Mutations in a nanobody modelled against Armadillo repeat-containing kinesin-like protein 2

The starting design is a nanobody that sits against a mostly helical surface of Armadillo repeat-containing kinesin-like protein 2, from flowering plants. All structures and binding effects described here, however plausible, are computed predictions rather than measurements.

Target sequence, possibly a single domain: MLREEGGIKALLGMVRSGNIDVIAQVARGLANFAKCESRGIIQGHNRGRSLLMEDGALAWLIANCNTASTSTRRHIELALCHLAQNEDNTTDFISSGGVKELVRISAESTREDIRNLAKKTLKLSRTFQAEMHAE

Starting nanobody: EVQLVESGGGLVQAGGSLRLFCAASGFSVSDEDLAWLRQAPGKRREWVALIFAVNIAIYADSVKDRFTISRDNAKNTVSLQMNSLKPEDTAIYFCARDDDDDPLLWGQGTQVTVSS

Co-folded model of the target and the binder:
Amino acid sequence: MLREEGGIKALLGMVRSGNIDVIAQVARGLANFAKCESRGIIQGHNRGRSLLMEDGALAWLIANCNTASTSTRRHIELALCHLAQNEDNTTDFISSGGVKELVRISAESTREDIRNLAKKTLKLSRTFQAEMHAE
Amino acid sequence: EVQLVESGGGLVQAGGSLRLFCAASGFSVSDEDLAWLRQAPGKRREWVALIFAVNIAIYADSVKDRFTISRDNAKNTVSLQMNSLKPEDTAIYFCARDDDDDPLLWGQGTQVTVSS
């Protein structure tokens, strides 16, 4: 069992096997961790950035948001919504393509609660609103 | 009914060790992400350790290398081994299950007091 600063990295390493059940458990774990962080239960870095910004978790979530199984997709969607709520994550979220995915989630997620969470997050962020309207 | 019950707290000298236990009922710990949290007097509740369903654990920097979270599927418990205890570890410790529902499920807590 890994207990070092690489714990999130080790978690992401588990998905390399391609085992669908392991991937689903990893996605659920990332969603639960992001939720805890967004509620102030799990403290991130000194500046409040999510621990998920550093070990490739955001990139993994974005890359797998449209290709995952239904339940895994829901957890990825929830993780992205929770991460987007923290303004200290905004630069990483935009540069990784997260706003495009959040817009897609707000329109296309099959769960109404997830669509509403994404819409609320987009509406409340001036920076995301500017990004959406740059076209 | 779904419950988490913490135990094992007490008074210990700085440098000492304690082991906390969290007994789960109404669900199996084997497939859950489970956490230990703590709340010191006058402070916000903070995360201490989390064990994912895939048995990878992460720790808050303040307890890294001193605390170990583990799962016992046969007893349906989660534990926290706390070594090299410091006065700043004094807090009420809570076990929590985190899932995609809000709010989190947690127990009543167990008091840990570390004297210098």

Numbering is sequential along each chain, not by an antibody scheme. In the binder's CDR2 loop, Phe52, Val54, Ile56 and Ile58 cover a largely nonpolar target patch that includes Ile8, Leu11, Met14 and Phe33. Framework Trp47 rests on target Phe33, Ile42 and Leu51. Aspartates in the CDR1 and CDR3 loops meet target Arg28, Asn32 and Lys35. This design is the first reference, and a mutant that outranks the reference replaces it.

The first mutant changes alanine 57 to histidine in CDR2, where Ala57 grazes target Leu2 and Gly7. It ranks worse. His57 only brushes Gly7, and binder Asp100 loses its backbone hydrogen bond to target Asn32, so the ring may disturb the fit while adding little.

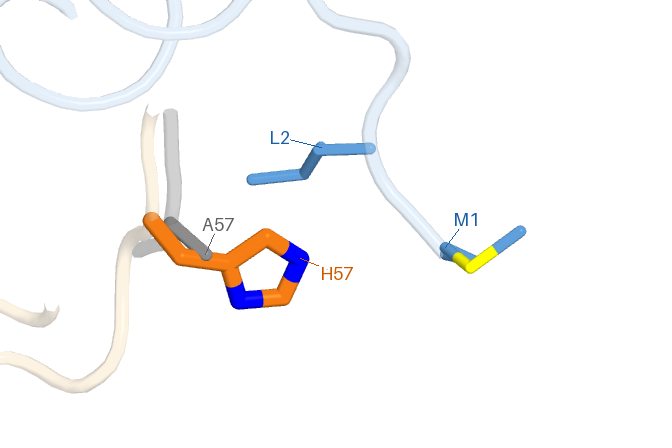
Alanine 57 to histidine near target Met1 and Leu2, with the old side chain gray, the new one orange and target residues blue. Here and below, any dashes link polar atoms that lie close in one sampled model; the discussion ignores those that don't recur across predictions.

Leucine 50 to serine alters a CDR2 residue in light contact with target Phe33. The calculation disfavors it and finds no reliable pose. The leucine may help support the nonpolar face of the binder.

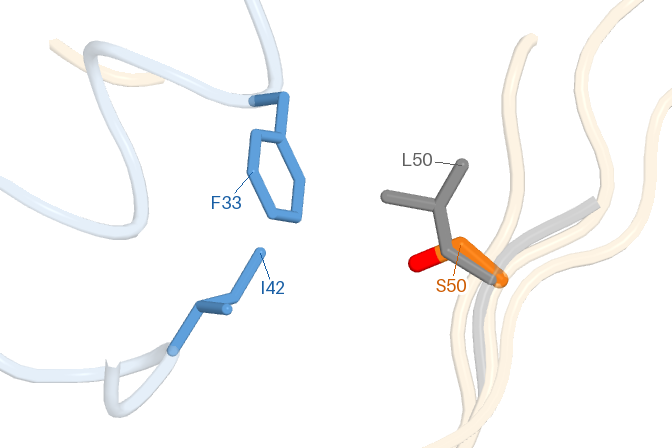
Leucine 50 to serine, overlaid on the reference pose, with target Phe33 and Ile42.

In CDR3, aspartate 102 to serine removes a charge at the fringe of target Lys35 and Arg39. This mutant ranks far lower and cannot be placed with confidence. Such slight contacts do not explain the drop, although longer-range attraction to these basic residues may contribute.

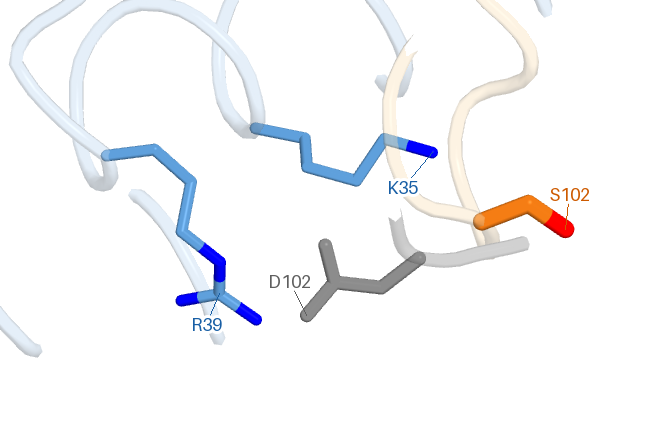
Aspartate 102 to serine, overlaid on the reference pose, with target Lys35 and Arg39.

Alanine 57 to leucine returns to the CDR2 position that skims target Leu2 and Gly7. By the model, the mutant is less likely to bind, and its pose is uncertain. Since histidine also ranks lower, the position probably suits a small side chain.

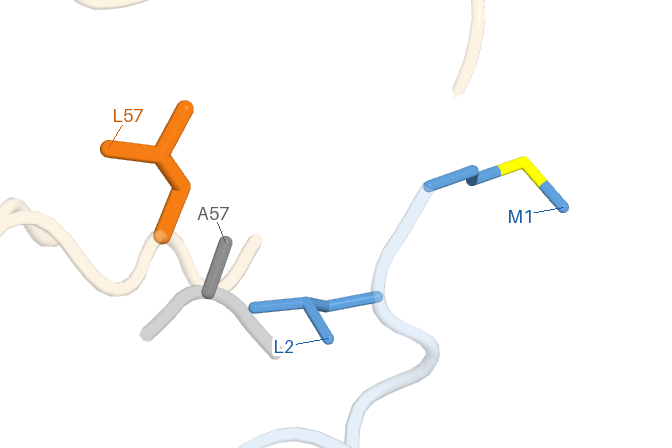
Alanine 57 to leucine beside target Met1 and Leu2.

Isoleucine 56 to serine replaces a CDR2 side chain lying against target Gly7, Ala10, Leu11 and Met14. The mutation is predicted to be severely damaging, and no dependable pose emerges. A small hydroxyl group is presumably a poor cover for this hydrophobic surface.

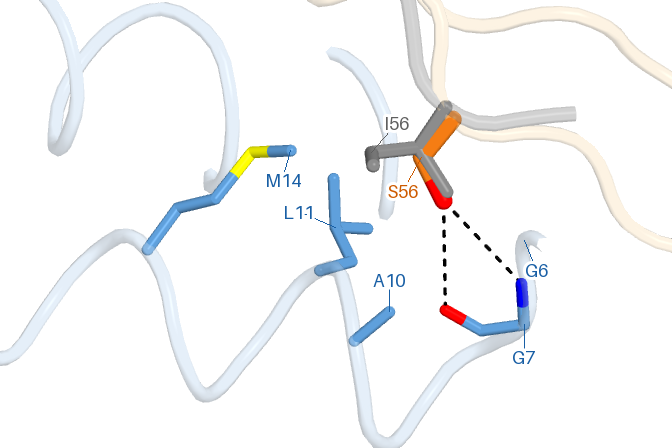
Isoleucine 56 to serine among target Gly7, Ala10, Leu11 and Met14.

The next mutant combines asparagine 55 to arginine and isoleucine 56 to proline in CDR2 with aspartate 100 to phenylalanine in CDR3. Asn55 grazes target Met1, Ile56 covers the nonpolar patch, and Asp100 makes a backbone hydrogen bond to target Asn32. The combination ranks far worse, with no settled pose. Proline could distort CDR2, but the effects cannot be separated.

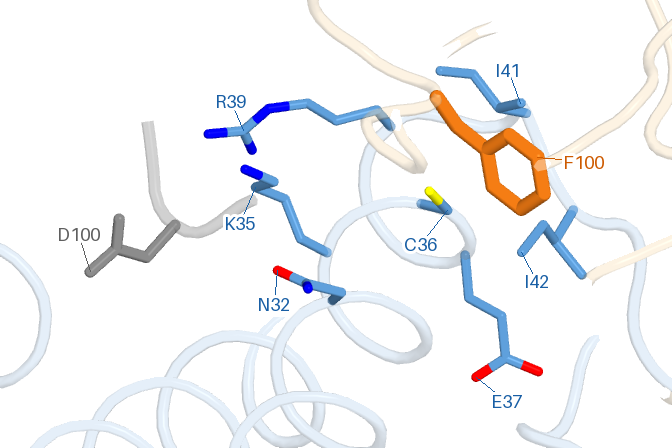
Aspartate 100 to phenylalanine, overlaid on the reference pose, near target Asn32, Lys35 and Arg39.

Aspartate 31 to serine, isoleucine 56 to valine and aspartate 98 to alanine alter all three loops. Asp31 has a backbone hydrogen bond to target Arg28, Ile56 lies on the nonpolar patch, and Asp98 forms a salt bridge with target Lys35. The mutant ranks better and becomes the reference. Ser31 keeps the backbone bond, Val56 touches target Gly7, and Ala98 rests on target Asn32. Binder Glu32 also gains a salt bridge to Arg28, and binder Asp100 settles against target His75. Thinning the crowded acidic groups may help those that remain find partners, but no single mutation can be credited.

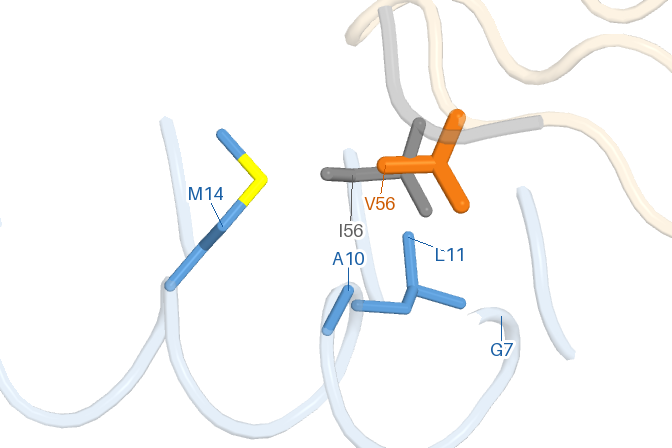
Isoleucine 56 to valine with target Gly7, Ala10, Leu11 and Met14.

On this new reference, glutamate 32 to tyrosine in CDR1 joins alanine 98 to arginine and aspartate 101 to proline in CDR3. Glu32 pairs with target Arg28, Ala98 touches target Asn32, and Asp101 lies at the edge of target Lys35 and Arg111. The calculation strongly disfavors the set and leaves its placement unresolved. Losing two acids and adding an arginine plausibly mismatches this basic surface.

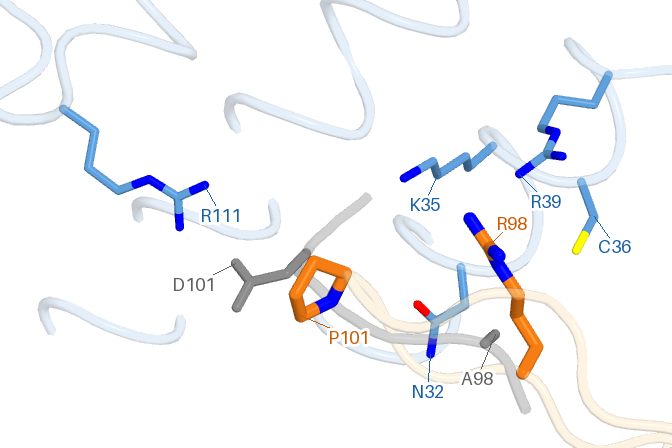
Alanine 98 to arginine and aspartate 101 to proline near target Asn32, Lys35, Arg39 and Arg111.

Phenylalanine 52 to isoleucine in CDR2 comes with aspartate 100 to serine and aspartate 101 to glutamate in CDR3. Phe52 contacts target Leu11, Gly29 and Phe33, Asp100 hydrogen-bonds to target His75, and Asp101 skims target Lys35 and Arg111. The mutant ranks lower. Ser100 meets target Ala31, Asn32 and Leu78, and Glu101 pairs with target Arg74. However, Ile52 does not reach Phe33, and binder Glu32 loses its salt bridge. These losses may outweigh the gains in CDR3.

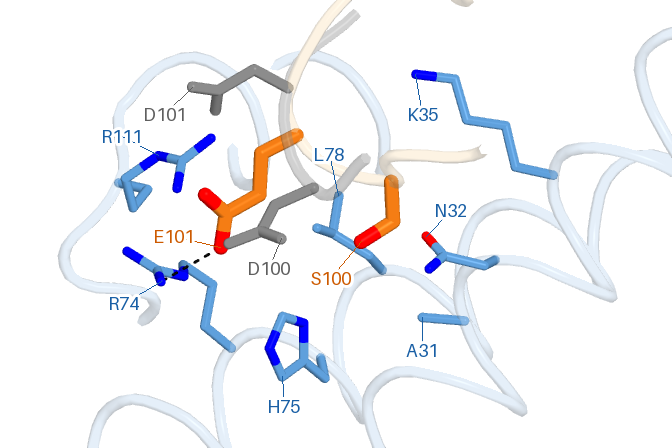
Aspartate 100 to serine and aspartate 101 to glutamate near target Asn32, Arg74, His75 and Leu78.

Alanine 98 to glutamate changes only the CDR3 residue resting on target Asn32. It is predicted to be tolerated, ranking about level, and the reference keeps alanine. Glu98 forms salt bridges with target Lys35 and Arg39, while binder Asp33 loses its bridge to target Arg28 and binder Trp47 exchanges some partners. The gains and losses seem to cancel.

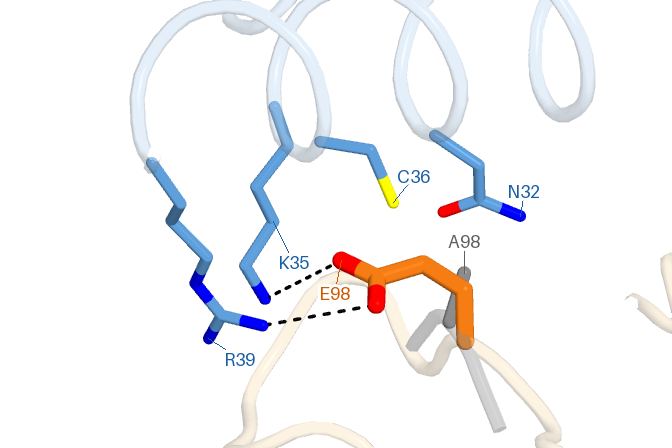
Alanine 98 to glutamate with target Asn32, Lys35, Cys36 and Arg39.

Another mutant joins alanine 98 to glutamate with aspartate 33 to valine and aspartate 100 to serine. In CDR1, Asp33 pairs with target Arg28 and hydrogen-bonds to target Asn32, while Ala98 and Asp100 contact target Asn32 and His75, respectively. By the model, this mutant is far less likely to bind, and it has no reliable pose. Because Glu98 alone is tolerated, suspicion falls on the other mutations, especially the loss of the polar contacts of Asp33.

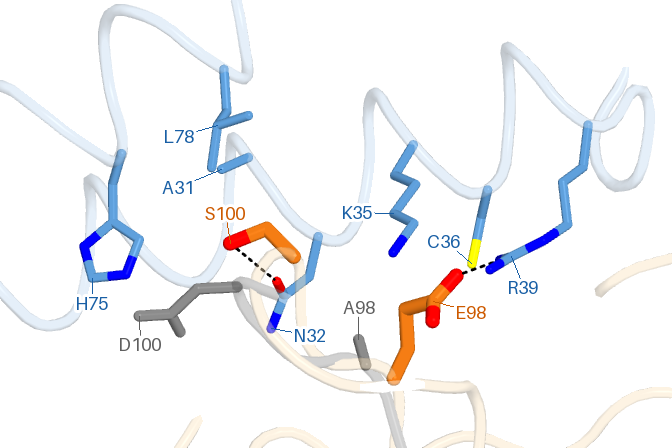
Aspartate 100 to serine and alanine 98 to glutamate near target Asn32, Lys35, Arg39 and His75.

Alanine 98 to asparagine puts an amide where the CDR3 alanine meets target Asn32. It ranks worse. Asn98 adds hydrogen bonds to Asn32, but binder Trp47 and Leu104 lose contact with target Glu37 and Cys36, respectively. The new bonds may not repay the cost of stripping water from the amide.

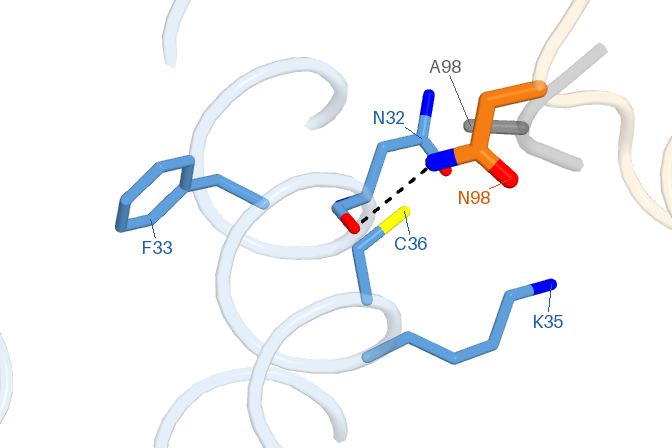
Alanine 98 to asparagine with target Asn32, Phe33, Lys35 and Cys36.

Serine 31 to aspartate in CDR1 accompanies phenylalanine 52 to tyrosine and tyrosine 59 to asparagine in CDR2. Ser31 has a backbone bond to target Arg28, Phe52 lies on target Leu11, Gly29 and Phe33, and Tyr59 brushes target Leu51. The set is predicted to be highly damaging, and its pose is uncertain. Burying the Tyr52 hydroxyl in nonpolar surroundings is one possible cause, though it is not tested alone.

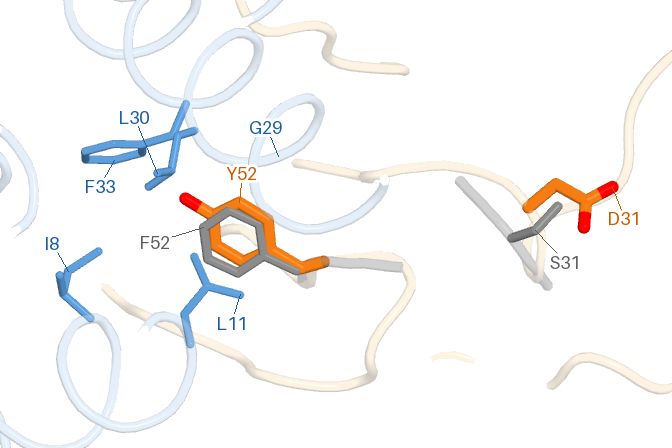
Phenylalanine 52 to tyrosine and serine 31 to aspartate, overlaid on the reference pose, with target Ile8, Leu11, Gly29 and Phe33.

Valine 54 to isoleucine in CDR2 is combined with aspartate 101 to alanine and aspartate 102 to glutamate in CDR3. Val54 sits on target Met14 and Gln25, both aspartates graze target Lys35, and Asp101 also skims target Arg111. The calculation disfavors this mutant. Ile54 reaches target Leu11 and Glu102 makes a backbone bond to Lys35, but Ala101 has no stable partner and binder Asp33 loses its salt bridge. Reduced negative charge may contribute, although the contacts give no clear cause.

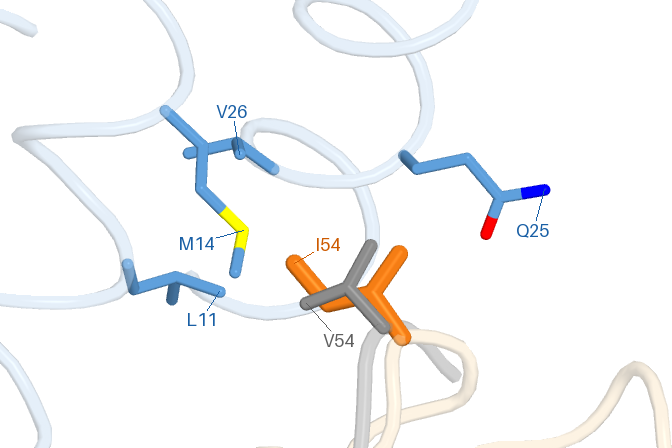
Valine 54 to isoleucine with target Leu11, Met14, Gln25 and Val26.

Aspartate 33 to glycine removes the CDR1 side chain that engages target Arg28 and Asn32. The mutant ranks far lower. Gly33 makes no lasting contact, the binder shifts, and its Trp47 and Phe52 part from target Glu37 and Phe33, respectively. Asp33 thus appears to help position the wider interface.

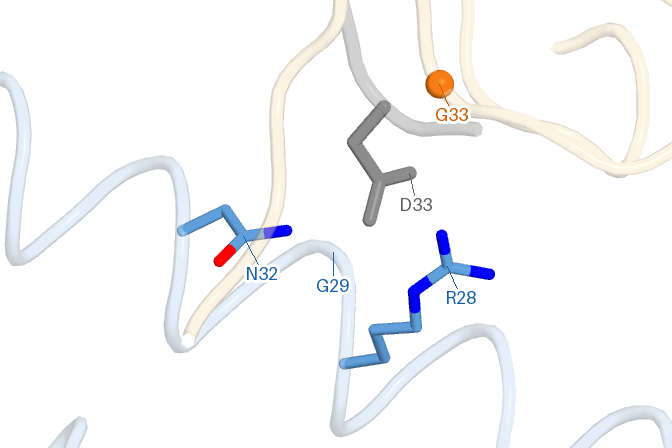
Aspartate 33 to glycine opposite target Arg28, Gly29 and Asn32.

Valine 54 to leucine, aspartate 99 to leucine and aspartate 101 to glutamate alter CDR2 and CDR3 together. Val54 touches target Met14 and Gln25, Asp99 has a backbone bond to target Lys35, and Asp101 skims target Lys35 and Arg111. The mutant ranks about the same and is not carried forward. Leu54 adds contact with target Leu11, and Leu99 and Glu101 both make backbone bonds to Lys35, which need no particular side chain. Binder Asp33 loses its salt bridge, perhaps offsetting the added packing.

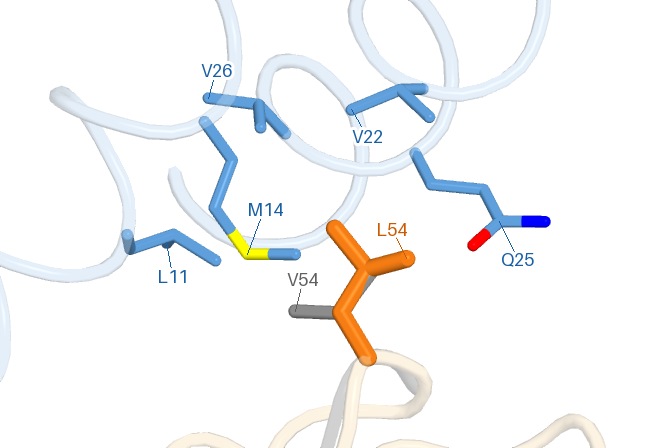
Valine 54 to leucine with target Leu11, Met14, Val22 and Gln25.

Aspartate 33 to arginine reverses the CDR1 charge facing target Arg28 and Asn32. It is strongly disfavored by the calculation, with no trustworthy pose. Repulsion from Arg28 is likely, but the glycine result suggests that losing the aspartate is costly in itself.

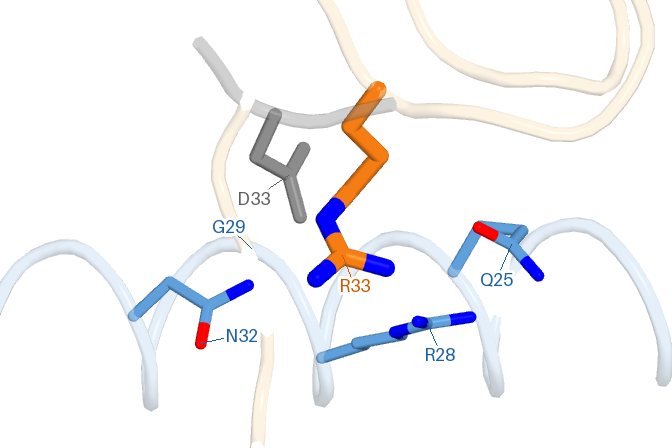
Aspartate 33 to arginine near target Gln25, Arg28, Gly29 and Asn32.

Aspartate 100 to alanine trims the CDR3 side chain that hydrogen-bonds to target His75. The mutant ranks higher and becomes the reference. The pose shifts, with Ala100 lying against target Ala31 and making backbone bonds to target Asn32 and Lys35. Binder Asp99 gains a salt bridge to target Arg28, while binder Trp47 leaves target Phe33 and Glu37 to rest on target Ile42 and form a main-chain bond with target Ile41. A small, uncharged residue probably lets CDR3 settle closer to the helix.

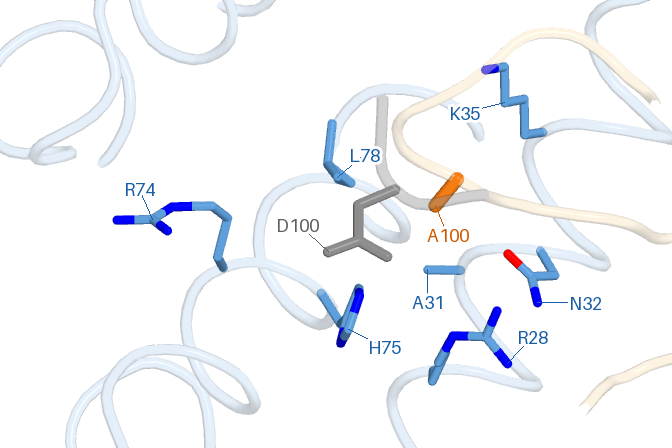
Aspartate 100 to alanine with target Arg28, Ala31, Asn32, Lys35 and His75.

This mutant is the best design overall and ranks far better than the start, with a confidently predicted interface. It carries aspartate 31 to serine, isoleucine 56 to valine, aspartate 98 to alanine and aspartate 100 to alanine.

Final nanobody: EVQLVESGGGLVQAGGSLRLFCAASGFSVSSEDLAWLRQAPGKRREWVALIFAVNVAIYADSVKDRFTISRDNAKNTVSLQMNSLKPEDTAIYFCARADADDPLLWGQGTQVTVSS

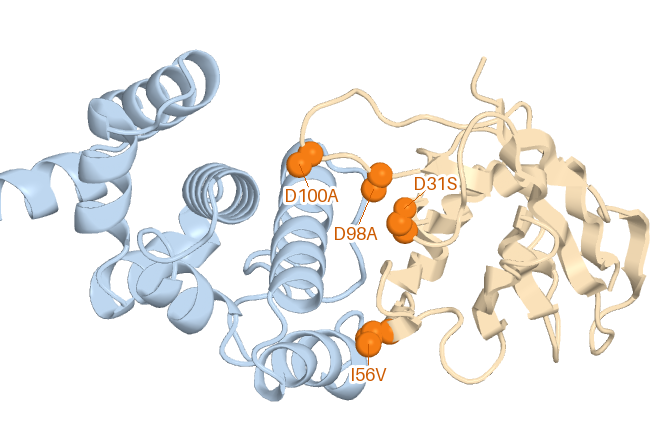
The whole final complex, with the target pale blue, the binder pale orange and side chains that differ from the start as orange spheres.

Against this target, the predictions favor a binder with a hydrophobic face beside selectively placed acids. Binder Phe52, Val54, Val56 and Ile58 cover the patch around target Ile8, Leu11, Met14 and Phe33, while framework Leu37 and Trp47 meet the target loop at Ile41 and Ile42. Aspartate is favored at binder position 33, probably in good part for its hydrogen bond to target Asn32, which persists in the final design when its salt bridge does not. In that design, binder Glu32 and Asp99 pair with target Arg28, binder Asp101 with target Arg111, and binder Lys64 with target Glu4. Asp102 of the binder, which makes a backbone bond to target Lys35, is also worth retaining.

More acid is not always favored. Alanine suits binder position 100, and alanine or glutamate suits position 98, where extra salt bridges bring no net predicted gain. The calculations argue against bulk at binder position 57, serine at 50, 56 or 102, asparagine at 98, and removing or reversing the charge at 33.